Engineer: The target is a DJ-1/PfpI domain-containing protein from a Micrarchaeota archaeon.

Target sequence: MRALIISNHKGVTDREITVIRKALERAGHTAKLASLTRNSILTKEGTEFKPDFAIFEVNPDFFDAVFVVGEGAAEFAGRRDVLSVVRAIALRGKVCGGITNGPLVLGAAGILGGKKATVYPKREAIKELIQDNARYSNEHVVSDGNIVTADDPESIEDFVKEVLQHI

Starting binder: GYDHLSDDEKRALYAELDPISDPYIDEIIDLHEEVKASKSKKRRAELMAEIERVTDADAVPRNALHAIAAS

A model of the two together, with the target as the first chain:
């Protein structure tokens, strides 16, 4: 399985990238990292990660899974280029996930209609998720079909545990 | 559906329906906050049932808004 992790250049924790990447690699899968550009992602802890792709370079057909991570992902809910990549992978993929504000991107991509989902528990984010026709659930990790969502970075271990059930 | 409407007609209908949905969404969020604050298993179950009822009520304007956006 080949997975794509999508993060903004800021507003992500180390663990939202590394825990997903390490878990997938230990299970014999490949994980690649994308952002809007190839410039480094600067995490909240000050770590730099170089993306493997700018979003425009992504061919969705090469990926079986997509994960949108970080608080900073909220900006992607208004970007058609990101949404089209997420949607294309999610409709074919074995698993699609979002953590913190990543669920807002899944909602904006039109893949959460009628699905249970969670998001960072900020009123504006919850409202946006419901406006995208998701069934909001105030839990740390929510799974519905092949979609896994989590509320914040501290839920990353439980998020990945649930993701691995869909592989 | 809504395919017969012009872009202007779609925007006008969306603007009419969106305020109908807003109070339901606010109520859903408020109920979730109440669930989080409750220690009683029975009370949490009653609140979750109310969330379901309000969600179903919102589905009418919400599904229409979604269909307009998709058209």
């Amino acid at each position: 399985m080949r997975a794509l992790i999508i993060s903004n250049h800021k507003g992500v924790t180390d663990r939202e990238i590394t825990v997903i990447r390490k878990a997938l690699e230990r299970a014999g899968h490949t994980a690649k990292l994308a952002s809007l550009t190839r410039n480094s992602i600067l995490t909240k802890e000050g770590t730099e990660f170089k993306p493997d792709f700018a979003i425009f370079e992504v061919n969705p057909d090469f990926f079986d899974a997509v994960f949108v991570v970080g608080e900073g992902a909220a900006e992607f809910a208004g970007r058609r280029d990101v949404l089209s990549v997420v949607r294309a992978i999610a409709l074919r993929g074995k698993v699609c996930g979002g953590i913190t504000n990543g669920p807002l991107v899944l909602g904006a991509a039109g893949i959460l209609g009628g699905k249970k989902a969670t998001v960072y528990p900020k009123r504006e984010a919850i409202k946006e998720l419901i406006q995208d026709n998701a069934r909001y659930s105030n839990e740390h990790v929510v799974s519905d079909g092949n979609i896994v969502t989590a509320d914040d970075p501290e839920s990353i271990e439980d998020f990945v545990k649930e993701v691995l059930q869909h592989i | 559906g809504y395919d017969h409407l012009s872009d202007d007609e779609k925007r006008a209908l969306y603007a009419e329906l969106d305020p109908i949905s807003d109070p339901y969404i606010d109520e859903i969020i408020d109920l979730h906050e109440e669930v989080k604050a409750s220690k009683s298993k029975k009370r949490r179950a009653e609140l979750m049932a109310e969330i379901e009822r309000v969600t179903d009520a919102d589905a009418v304007p919400r599904n229409a808004l979604h269909a307009i956006a998709a058209s």

Analyst: All structures and binding effects here are computed, not measured, and may be mistaken.

Engineer: The first step makes two replacements in the binder's first helix. Ile25 rests against the target's Lys127 and Ile130, and Glu33 forms a salt bridge with its Arg123. Is I25Q with E33Y a gain-of-affinity change?

Analyst: No, it reduces predicted affinity. Gln25 keeps those neighbours and hydrogen-bonds to the target's Gln131, but Tyr33 only grazes Arg123 and Ile126. Losing a charge pair and putting an amide beside greasy Ile130 could each be costly.

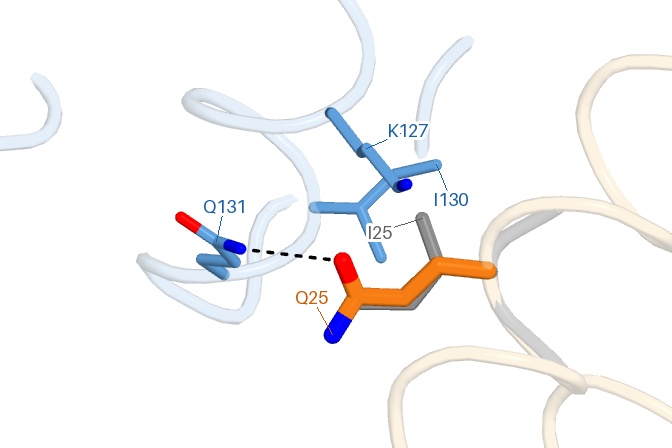
I25Q beside Lys127, Ile130 and Gln131, with the old side chain gray, the new one orange and target residues blue. These views use one predicted model apiece and draw its polar contacts as dashes; some don't hold up in repeat predictions, and the text doesn't count them.

Engineer: The binder's His32 lies against the target's Tyr136 and Asn138, hydrogen-bonding to the Tyr136 backbone. Thr55, in the second helix, brushes the target's Arg135. Is the H32Y, T55D variant tighter or looser than the running best?

Analyst: Looser, as modelled. Tyr32 preserves the histidine's contacts and Asp55 gains a salt bridge to Arg135, while the binder's Ile28 leaves the target's Ile130. These contacts don't clearly explain the decline.

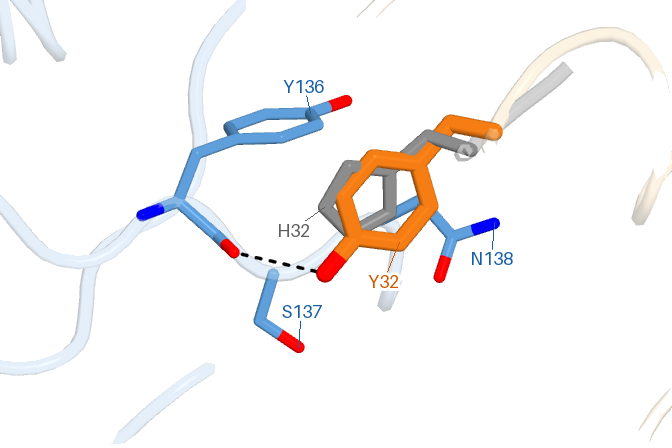
H32Y with the target's Tyr136, Ser137 and Asn138.

Engineer: Categorise T55S with A67E. Thr55 still skims Arg135, and the binder's Ala67 has no lasting target contact.

Analyst: About affinity-neutral in the prediction, so the starting design stays. Ser55 settles against Arg135 and Glu67 stays clear, while the binder's Asp22 loses its salt bridge to the target's Lys127. Opposing effects may cancel.

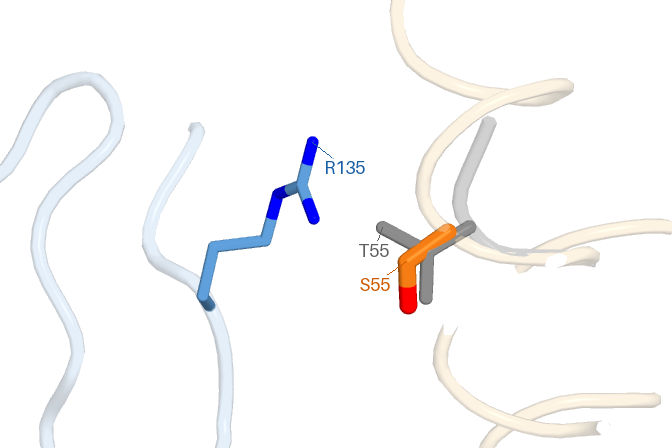
T55S next to the target's Arg135.

Engineer: Neither the binder's Tyr2, in a loop, nor Pro61, in the second helix, holds the target. If Y2F and P61V were the only differences, would binding remain the same?

Analyst: No, it is predicted to increase, and both carry forward. Neither new residue engages the target, though Thr55 now leans on Arg135. Removing a proline may steady the helix, but the two replacements aren't separated.

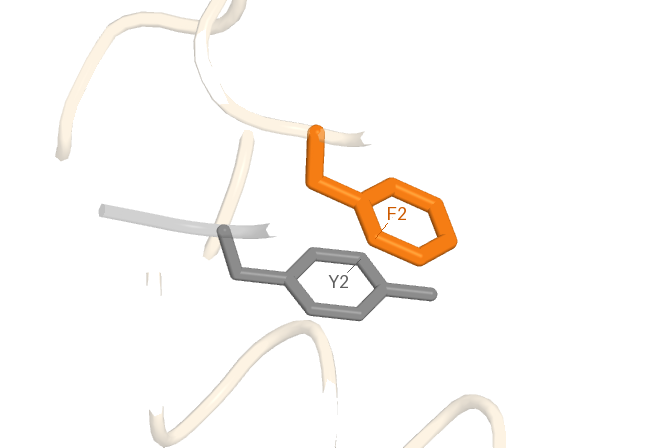
Y2F, with no target residue near enough to draw.

Engineer: Does I25Q with T55D gain affinity? Ile25 sits against Lys127 and Ile130, and Thr55 against Arg135.

Analyst: No, predicted affinity falls sharply. The binder adopts another pose, where neither new residue keeps a target contact. Both have now appeared in two losing pairs, so either could be responsible.

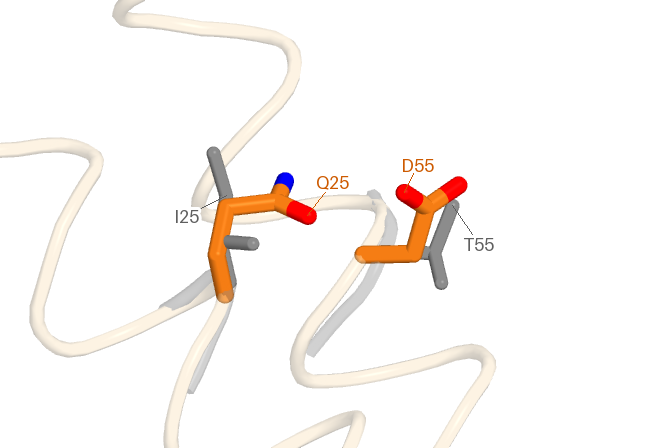
I25Q and T55D, with the old binder laid onto the new pose and no target residue close enough to draw.

Engineer: Take T55S alone, again changing the threonine against Arg135. Tighter or looser?

Analyst: Tighter, by prediction, and it joins the running best. Ser55 also lies against Arg135, so the contacts don't explain the gain. Perhaps a small, unbranched, neutral side chain fits more easily. The earlier neutral result included A67E and lacked Phe2 and Val61.

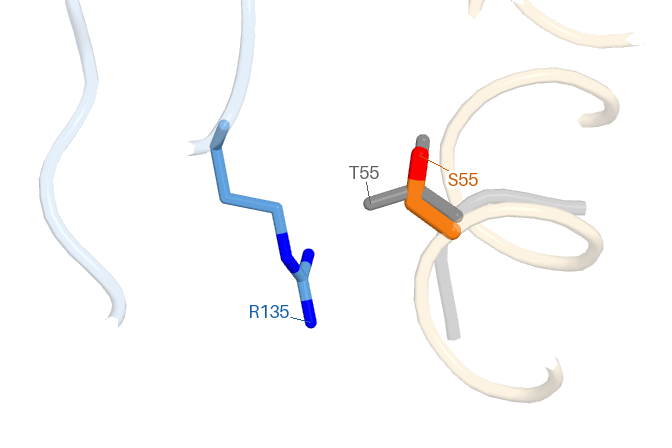
T55S beside the target's Arg135.

Engineer: The binder's Asp30 pairs with the target's Arg123, and Ser55 touches Arg135. How would you categorise D30Q with S55V?

Analyst: Strongly affinity-reducing in the model, with no reliable pose. Glutamine removes a negative charge, and valine restores branching without a hydroxyl. Either might undermine binding.

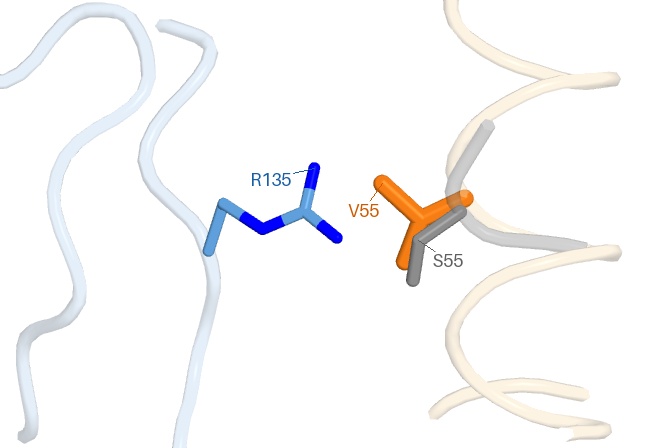
S55V near the target's Arg135.

Engineer: The binder's Ile25 now nestles against Lys127, Ile130 and Gln131. With I25L as the only difference, would binding stay the same?

Analyst: No, it is expected to drop steeply, and the binder can't be placed with confidence. Leucine is similarly hydrophobic but branches farther from the backbone, so this patch probably needs isoleucine's shape.

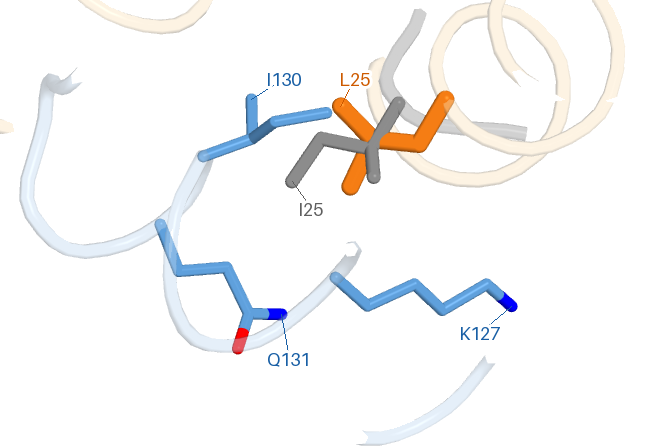
I25L with the target's Lys127, Ile130 and Gln131.

Engineer: The binder's His32 still contacts Tyr136 and Asn138, with its backbone hydrogen bond, while His66, in the second helix, just reaches the target's Asn133. Is H32F with H66L a gain?

Analyst: Yes, predicted affinity improves, and both are kept. Phe32 gives up the hydrogen bond but covers Tyr136, Ser137 and Asn138, and Leu66 rests on Asn133. The binder's Asp26 gains a backbone hydrogen bond with Arg123, while Ile28 leaves Ile130. Broader nonpolar packing may explain the gain, though the credit can't be divided.

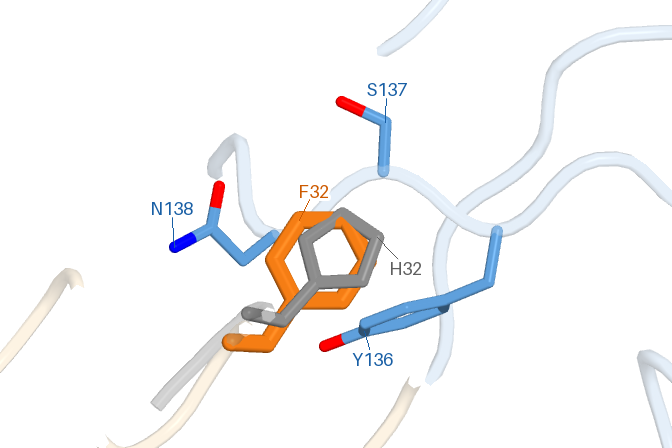
H32F against the target's Tyr136, Ser137 and Asn138.

Engineer: The binder's Ala57, in the second helix, makes no stable target contact, and Leu66 lies on Asn133. Is A57E with L66H tighter or looser?

Analyst: Looser, the prediction says. Glu57 stays off the target. His66 hydrogen-bonds to the backbone of the target's Gln131 and touches Asp132 and Asn133. That bond may not repay the cost of taking a polar ring out of water.

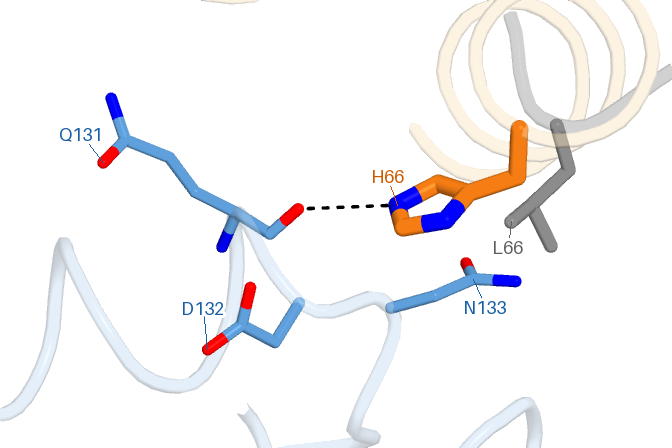
L66H with the target's Gln131, Asp132 and Asn133.

Engineer: Categorise L66H with I68L. Leu66 is on Asn133, and the binder's nearby Ile68 doesn't engage the target.

Analyst: Affinity-reducing, as computed. His66 makes the same contacts as before, and Leu68 stays clear. Two losses sharing histidine suggest that leucine suits position 66 better, although neither isolates it.

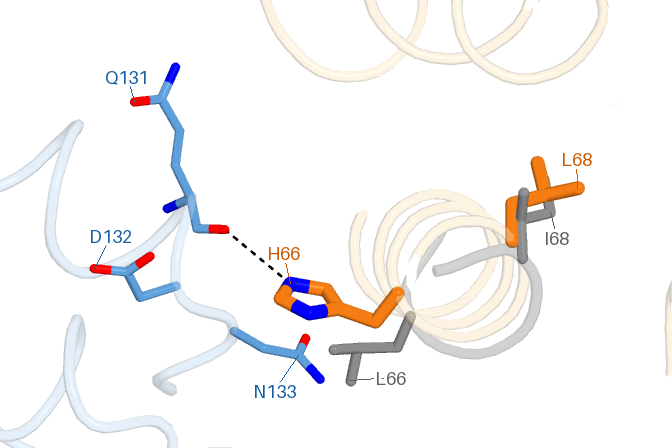
L66H and I68L, with the target's Gln131, Asp132 and Asn133.

Engineer: Phe32 spans the target's Tyr136 to Asn138, and Leu66 meets Asn133. Would F32N with L66M leave binding unchanged?

Analyst: No, modelled binding decreases. Met66 still meets Asn133, but Asn32 misses Ser137, and Asp26 loses its backbone hydrogen bond. A small amide probably covers this stretch less well than a ring, though methionine may contribute.

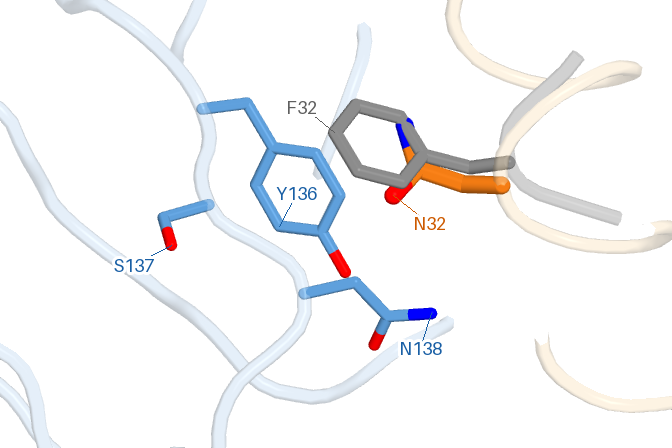
F32N beside the target's Tyr136, Ser137 and Asn138.

Engineer: The binder's Asp26 holds Arg123 through a salt bridge and a backbone hydrogen bond. Asp56, in the second helix, pairs with Arg135. Does D26H with D56P raise affinity?

Analyst: No, the predicted loss is large, and no dependable pose emerges. Both replacements remove an arginine's acidic partner, and proline may also distort the helix.

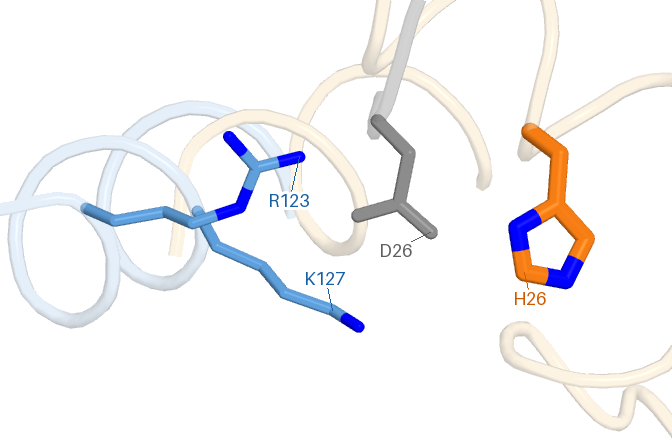
D26H, with the variant laid onto the earlier design's pose beside the target's Arg123 and Lys127.

Engineer: The binder's Asp22 bridges to Lys127, and Leu66 rests on Asn133. Does D22V with L66M bind more tightly or more loosely?

Analyst: More loosely, in the model. Val22 loses touch with the target, while Met66 stays on Asn133. The missing charge pair is a plausible cause, but methionine again confounds it.

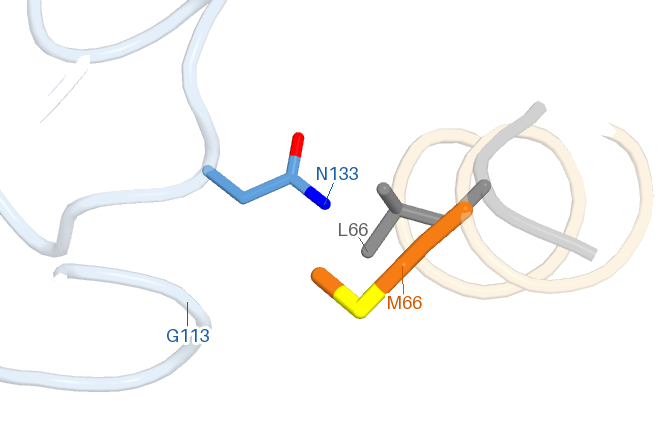
L66M with the target's Gly113 and Asn133.

Engineer: Categorise K41P. The binder's Lys41, in the second helix, has no steady target partner.

Analyst: Roughly affinity-neutral by prediction, so it isn't kept. Pro41 is also clear of the target. Helices often tolerate proline near their start, which may apply here.

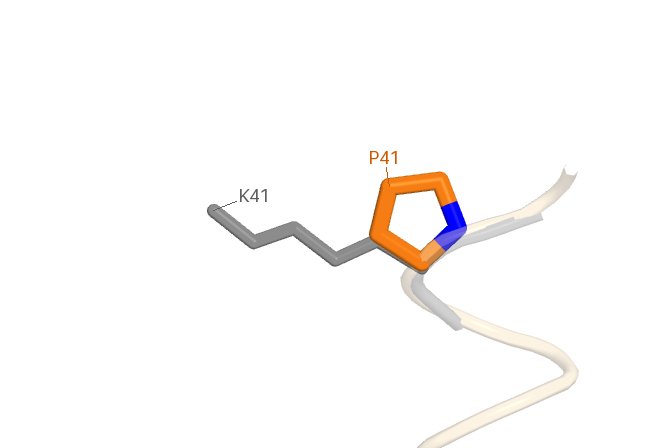
K41P, with no target residue within drawing range.

Engineer: The binder's Glu52, in the second helix, pairs with Arg135, and Leu66 touches Asn133. Would binding hold level with E52F and L66M?

Analyst: No, it is predicted to fall sharply. Phe52 hardly reaches Arg135, Met66 remains on Asn133, and Asp22 loses its bridge to Lys127. The other Met66 variants fall less, which points toward the lost glutamate without isolating it.

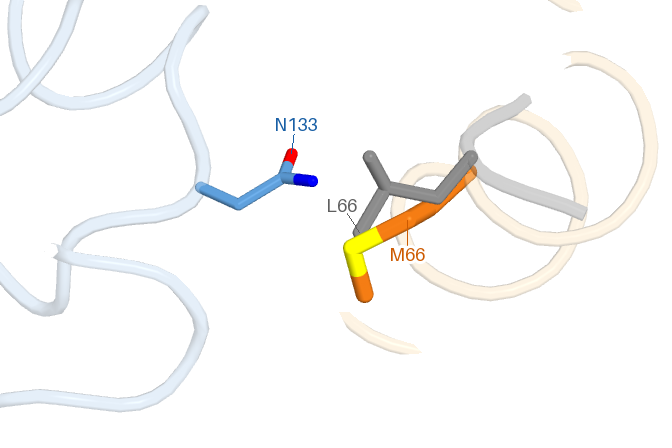
L66M next to the target's Asn133.

Engineer: The binder's Ser55 now only brushes Arg135, and Asn63, on the same helix, skims Asn133. Is S55T with N63A a gain?

Analyst: No, computed affinity declines. Thr55 presses on Arg135, and Ala63 loses contact. This agrees with serine's earlier advantage over threonine, though removing the asparagine could matter too.

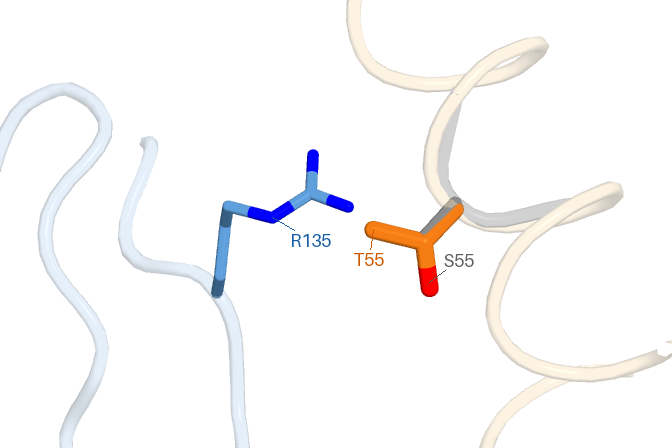
S55T against the target's Arg135.

Engineer: The binder's Glu16, in the first helix, has no regular target contact. Is E16A tighter or looser?

Analyst: Neither; predicted affinity about matches the running best, which stays. Ala16 is also out of contact, so this charge seems dispensable.

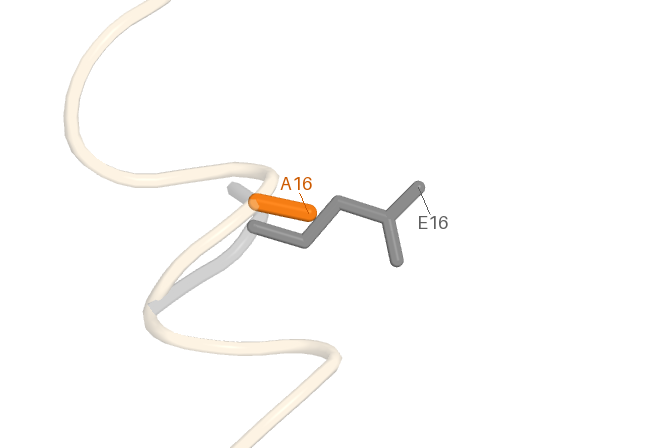
E16A, with no target residue close enough to show.

Engineer: Categorise D30S with F32W. The binder's Asp30 pairs with Arg123, and Phe32 covers Tyr136, Ser137 and Asn138.

Analyst: Affinity-reducing, as predicted. Trp32 keeps that coverage and hydrogen-bonds to the Tyr136 backbone, but Ser30 lets go of Arg123, and Asp26 loses its backbone hydrogen bond. A weaker hold on the arginine may outweigh anything tryptophan adds.

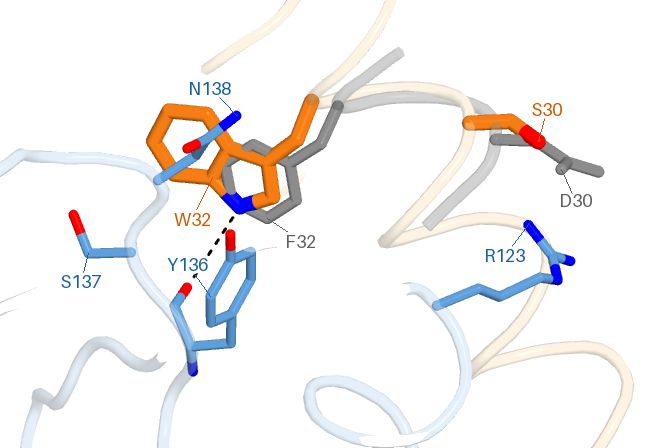
F32W and D30S with the target's Arg123, Tyr136, Ser137 and Asn138.

Engineer: Which design is best overall?

Analyst: The one carrying Y2F, H32F, T55S, P61V and H66L. It is predicted to bind far better than the start, with a confidently modelled interface.

Final binder: GFDHLSDDEKRALYAELDPISDPYIDEIIDLFEEVKASKSKKRRAELMAEIERVSDADAVVRNALLAIAAS

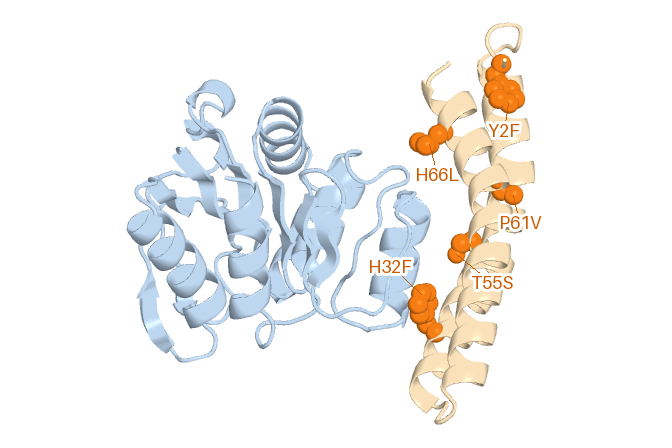
The whole final complex, with the target pale blue, the binder pale orange and the side chains that differ from the start as orange spheres.

Engineer: What does this target want from a binder?

Analyst: The predictions favor acids facing its positive residues: the binder's Asp22 for Lys127, Asp26, Asp30 and Glu33 for Arg123, and Glu52 and Asp56 for Arg135. Every variant replacing one of these fares worse, though always alongside another replacement.

They also favor well-fitted nonpolar side chains: the binder's Ile25 on Lys127 and Ile130, Phe32 across Tyr136 to Asn138, and Leu66 on Asn133. Ile29, on the target's Arg123, Ile126 and Lys127, and Arg62, hydrogen-bonding at Gln131 and Asn133, complete the interface but are never varied. Small, neutral serine is preferred at position 55, and Phe2 and Val61 seem to help indirectly as a pair.

The predictions argue against removing those acids, reshaping Ile25 even to leucine, or trading nonpolar packing for an extra hydrogen bond.